The target is ribosome maturation factor RimM from Actinomycetota.

Target sequence: MKLLEVARIGKAHGLKGEVSVHLISNVSERVESGSVLYLKDEREMLVKSSKQHKQHHLVLFEGVESRTAADALVGELLFGLPIDDSEIMWAHELIGSSVLDGDGTTIGEVVAIETNPASDLLVLKGGAMIPLTFVVEQKDRMILVDIPHGLLEEGTNED

Starting nanobody, numbered sequentially along the chain: QVQLQESGGGLVQPGGSLRLSCAASGFTLSDYPSYWVRQAPEKGLEWVSTIEAGGSGTYYKDSVKGRFTVSRDNAKNTLYLQMNSLKPEDAAQYYCATLQSGPFFYRVYRGQGTQVTVSS

Predicted structure:
């Protein structure tokens, strides 16, 4: 199972089993109610509730219902699956991905993302730029786009 | 809580028109690029149309250009797709979407979709 380090458990809080959770990323959705995280030994940790508190989150996990149980978790790293939900596209997963058109033809490889006030752009090897709104699917290291005719043909007619 | 709710789908004859709406809540729609995608049975998602954040720049898939018009009403926080001269190949579940950027990621919000059926 591919797991990514996403947070650290700090201190137990209160008597009901809550712990402080310090996210390594700025995506608080990692600790929303219903989220599944993992300990280093891959034990599953289901988030029952979460509340932002100062610079961290107070989180109650399923089955962690006493101060004693919470204390046993202090200092543990929390891991998550790569977000496989199509709602989030991580920049580090976009860069290096192969871009394919609707016919399955490889268009190029993403080497950078360029910010743009209207829409951020995938920058492909060779300089082509594709607005992110044309991405219809992202999975692993592949990006499927559906682009207007002529978008990639400007400026060259070689090969 | 961010939500997008599509409406306006239905059954229409070829050559007919429909206007899809996408009501946004929990965020300001004009702050982000918004777009329409569609999915026909047993096919992948297709991009249909985009309207740029903040402005009026619009883009269309070639097969719908001249027939479909995307627009945004900022006062109602609502995205629209006016679909004219509908063809059987336009039949699909239509979704509105918005692309929001974070410091290390992009988040796509998408509604539940509305069905467009074009019967001959």

All structures and binding effects are computational predictions, not experimental measurements.

## Design 1: F105->Y/Y109->R

The changes under evaluation are F105->Y/Y109->R in CDR3, and the resulting nanobody is predicted to bind more tightly than the start. Y105 keeps the phenylalanine's packing against target I88 and W90 but loses V27. Y109 only grazes target E29, and R109 has no steady partner. These contacts do not explain the gain. Both changes enter the running best.

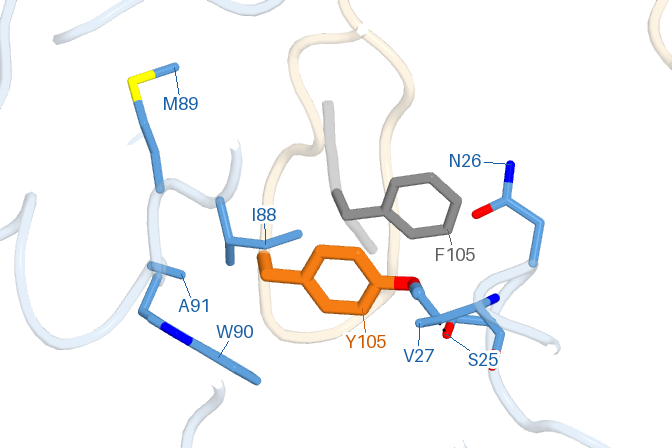
F105->Y near target V27, I88 and W90, with the old side chain gray, the new one orange and target residues blue. Each close-up shows one of several predicted models, with close polar atoms joined by dashes; only those that persist from model to model count as bonds in the text.

## Design 2: Y106->L/R109->H

The prediction for Y106->L/R109->H is severely impaired binding, with no reliable placement of the nanobody. In the running best, CDR3 residue Y106 lies against target M89, L94, I113 and L132 and hydrogen-bonds to D120. Leucine has neither ring nor hydroxyl, which probably matters more than replacing the unengaged R109. Neither change is kept.

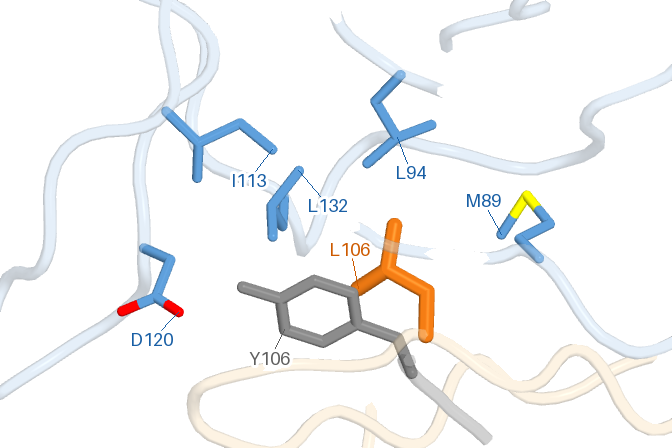
Y106->L among target M89, L94, I113, D120 and L132.

## Design 3: F104->Y/Y106->L

F104->Y/Y106->L counts as a heavy loss in predicted binding and is discarded. Again, no dependable complex emerges. Beforehand, F104 in CDR3 touches target W90 and makes a backbone hydrogen bond with A91, both of which tyrosine could in principle preserve. Suspicion therefore falls on Y106->L, although neither design isolates it.

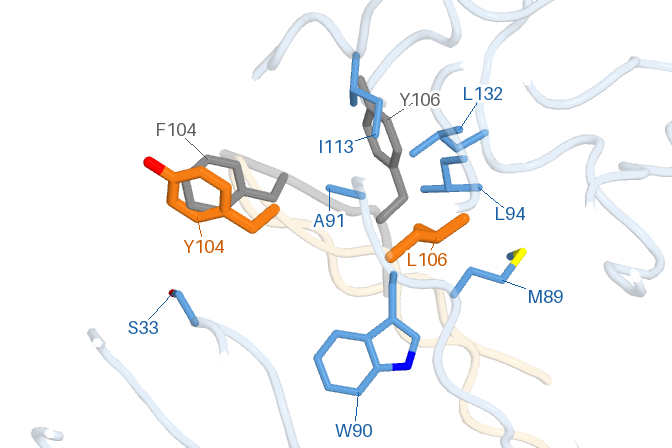
F104->Y/Y106->L near target M89, W90, A91 and L94.

## Design 4: L99->P/P103->M

The modelled interface for L99->P/P103->M is far worse than that of the running best, which stands. The binding geometry becomes uncertain. In the unchanged CDR3, L99 rests on target L132 and T133, while P103 skims target I24. Adding one proline and removing another may distort the loop, since proline restricts backbone rotation.

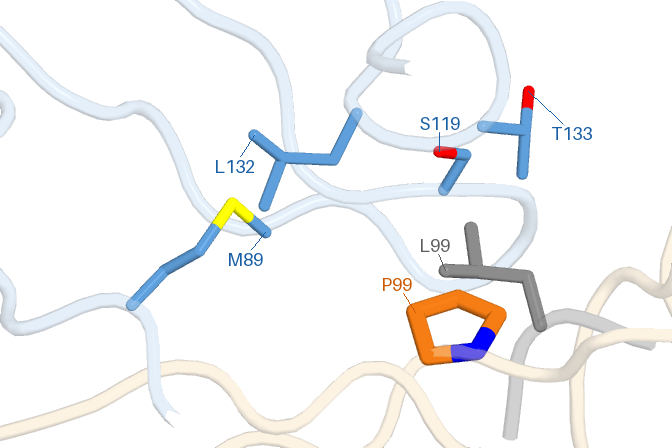
L99->P beside target M89, S119, L132 and T133.

## Design 5: Y105->G/V108->I

With Y105->G/V108->I in place, predicted binding is weaker than for the running best. Glycine gives up the ring that covers I88 and W90 on a target strand. I108 retains valine's backbone hydrogen bond with target E87 and adds packing on M89, while other contacts rearrange. The lost ring plausibly outweighs the gains, and the pair is dropped.

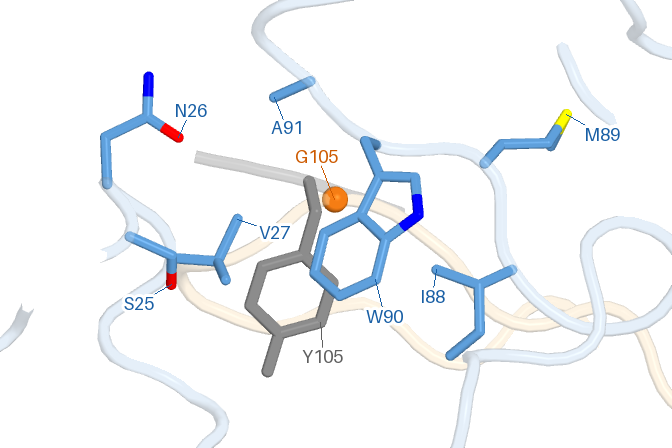
Y105->G beside target I88, M89, W90 and A91.

## Design 6: Y35->T

Here the change is Y35->T in CDR1, and the product is expected to bind far more loosely than the running best. Y35 presses against T133 in a target helix, whereas the shorter threonine hardly reaches it, and the nanobody shifts position. Tyrosine's bulk appears to help seat the binder, so Y35 stays.

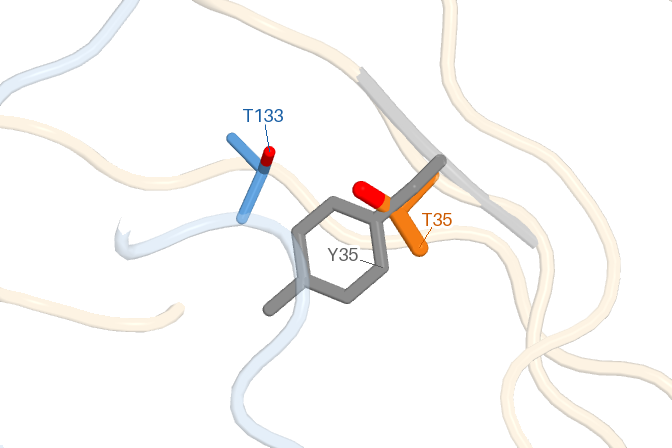
Y35->T beside target T133, with the old binder laid onto the new pose.

## Design 7: Y59->L/Y105->V

For Y59->L/Y105->V, the computed result is impaired binding. Y59 in CDR2 packs against target F134, which leucine only brushes. V105 still meets target I88 and W90, though valine offers less surface than tyrosine. Losing either aromatic ring could account for the decline, and neither change is retained.

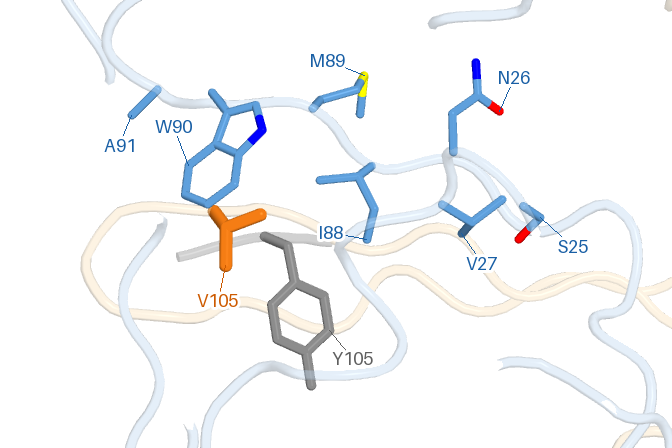
Y105->V near target V27, I88 and W90.

## Design 8: R107->L

R107->L amounts to a major setback for predicted binding. R107 in CDR3 forms a salt bridge with target E29 and leans on I88; with leucine, the nanobody cannot be placed with confidence. Leucine can pack but carries no charge, suggesting that this acidic region needs arginine's charge and reach. R107 remains.

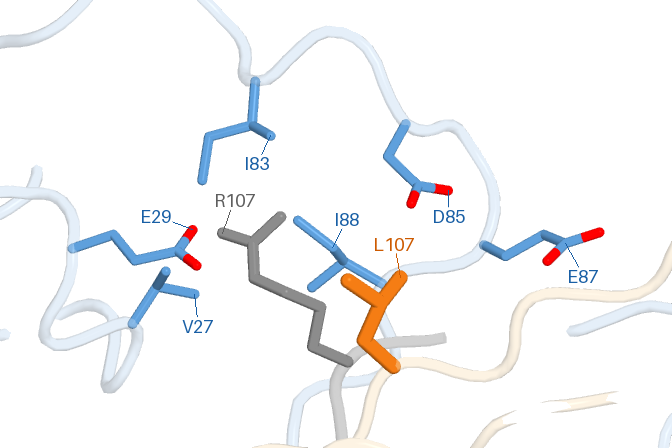
R107->L near target E29, D85, E87 and I88.

## Design 9: G102->Y

The interface with G102->Y is predicted to be better than that of the running best. Glycine at this CDR3 position makes no lasting contact, whereas tyrosine packs against target E29 and E32 and hydrogen-bonds to E32. Binder Y105 also gains hydrogen bonds to target E29. The new ring seems both to extend the interface and to support its neighbor. This design becomes the running best.

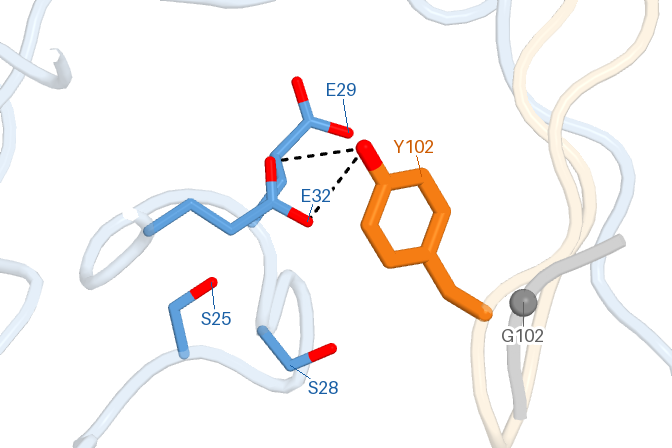
G102->Y beside target S25, S28, E29 and E32.

## Design 10: E52->M

With E52->M in CDR2, modelled binding is about the same as for the running best. Glutamate touches target A118, and methionine adds S119 and P131. Meanwhile, binder D62 loses its hydrogen bond to target H149, and binder L99 leaves target T133. Gains and losses may cancel, and the change is not adopted.

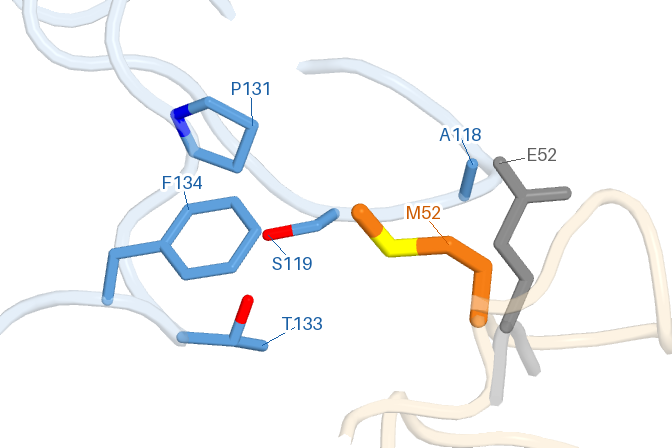
E52->M near target A118, S119 and P131.

## Design 11: Y35->S/F104->W

The pair examined is Y35->S/F104->W, and it yields a much looser predicted binder, which is set aside. W104 preserves the backbone hydrogen bond with target A91, but S35 scarcely reaches target T133, and binder Y102 loses its hydrogen bond to target E32. By analogy with Design 6, shortening Y35 is the likelier cause, though tryptophan may contribute.

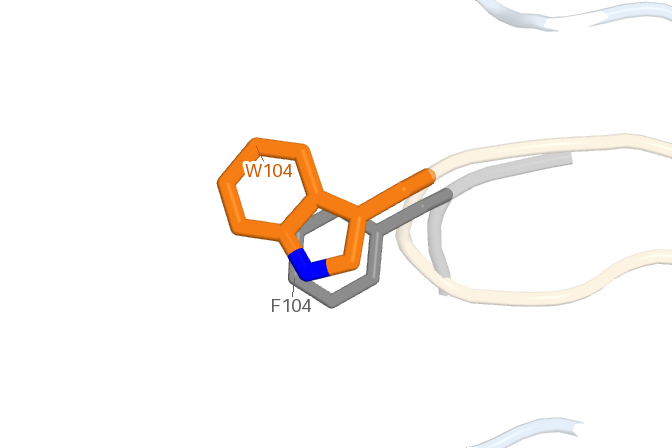
F104->W, with no target residue close enough to be drawn.

## Design 12: P103->D/Y105->G

The calculation for P103->D/Y105->G indicates reduced binding. P103 lightly touches target S28, and aspartate finds no stable partner. Glycine forfeits Y105's packing on target V27, I88 and W90 and its hydrogen bonds to S28 and E29. The nanobody shifts, and its Y102 disengages. As in Design 5, the missing tyrosine is a plausible cause. The running best stands.

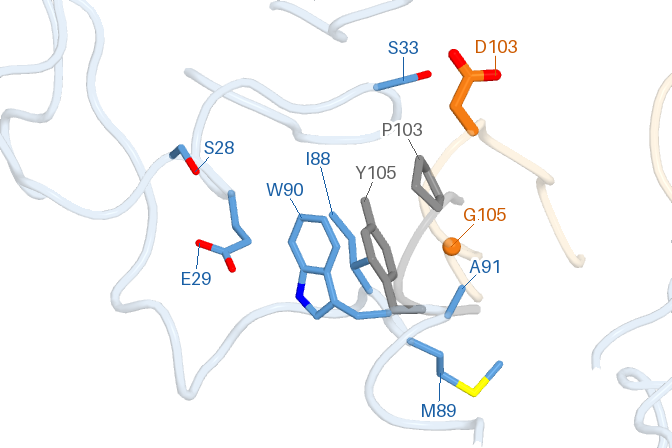
P103->D/Y105->G near target S28, E29, I88 and W90.

## Design 13: S34->T/S101->N

S34->T/S101->N rates as a gain in predicted binding. Position 34 in CDR1 has no steady target contact before or after, and position 101 in CDR3 merely grazes target D120 in both cases. Binder F104 picks up target N26, while binder L99 loses target T133. The contacts offer no clear explanation. Both changes pass into the running best.

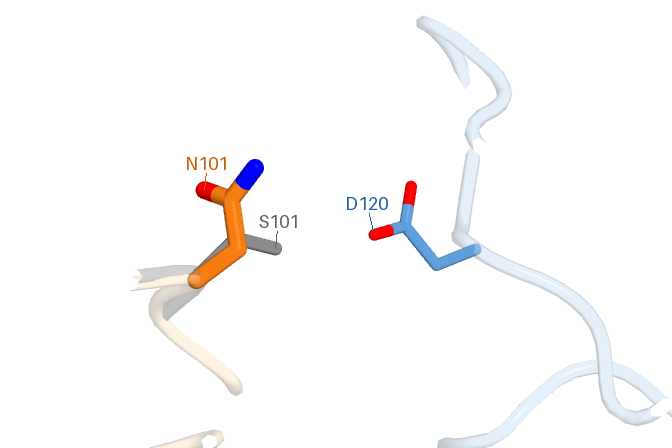
S101->N beside target D120.

## Design 14: A53->L/Y105->M

The computed interface for A53->L/Y105->M is much poorer than that of the running best. In CDR2, leucine packs against target P117 and A118 but loses alanine's backbone hydrogen bond with A118. M105 keeps target I88 and W90 while giving up V27 and the hydrogen bonds to E29. Nonpolar bulk apparently cannot replace the lost interactions, though either change could be responsible. Both are rejected.

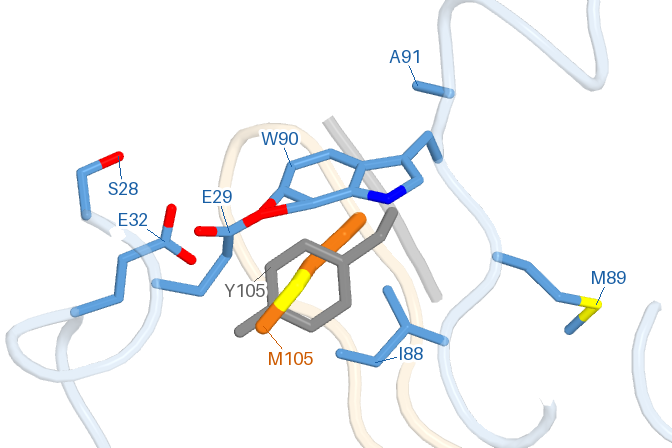
Y105->M near target E29, I88 and W90.

## Design 15: L99->I/N101->H

With L99->I/N101->H in CDR3, expected binding roughly matches the running best. Isoleucine keeps leucine's contact with target L132 and adds T133, and histidine turns a glancing contact with target D120 into a hydrogen bond. Extra contacts thus need not improve a prediction, and the running best is unchanged.

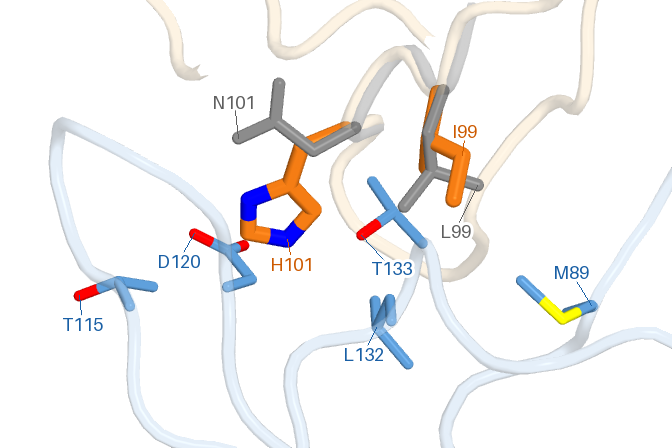
L99->I/N101->H near target D120, L132 and T133.

## Design 16: P33->N

The change considered is P33->N in CDR1, and the nanobody is predicted to bind far less tightly. Asparagine retains proline's contacts with target S119 and T133 and forms a backbone hydrogen bond with A118. However, binder A53 loses its own bond to that residue, and binder T50 and E52 lose packing. The new bond may draw the target loop away from CDR2. P33 is kept.

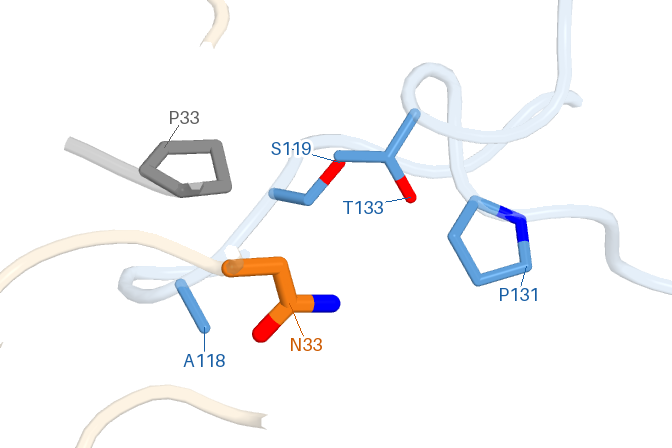
P33->N beside target A118, S119, P131 and T133.

## What the target wants from a binder

Design 13 is the overall best, carrying S34->T/S101->N/G102->Y/F105->Y/Y109->R. It is predicted to bind far better than the start, with a confidently modelled interface.

Final sequence: QVQLQESGGGLVQPGGSLRLSCAASGFTLSDYPTYWVRQAPEKGLEWVSTIEAGGSGTYYKDSVKGRFTVSRDNAKNTLYLQMNSLKPEDAAQYYCATLQNYPFYYRVRRGQGTQVTVSS

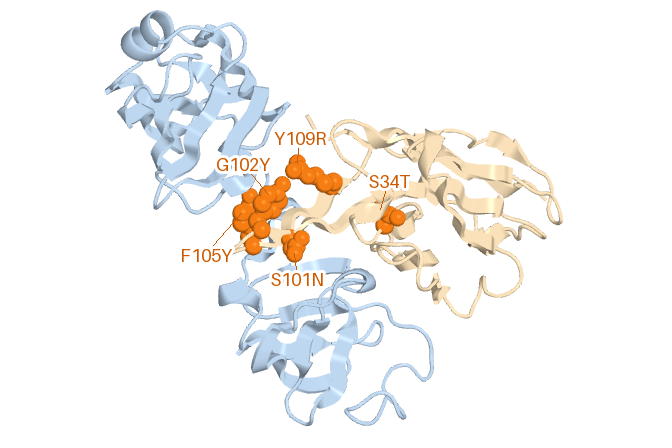
The final complex, with the target pale blue, the binder pale orange and side chains that differ from the start as orange spheres.

The predictions favor a CDR3 whose backbone at 104, 106 and 108 pairs with target A91, M89 and E87. Tyrosines at binder positions 102, 105 and 106 combine packing with hydrogen bonds to target E32, E29 and D120, respectively. Arginine suits position 107, forming salt bridges with target E29 and E87 in the final model, where binder R109 also pairs with E29.

Outside CDR3, they favor binder P33 and a large aromatic Y35 against target T133, with a small A53 bonded to the backbone of target A118. Binder W47, Y59, K61 and D62 cover target F134, D146, P148 and H149, although only Y59 is varied here.

The predictions argue against shortening Y35, removing the charge at 107 or placing asparagine at 33. Less certainly, because the evidence comes from paired changes, they disfavor proline at 99, leucine at 53 and the loss of an aromatic ring at 105 or 106.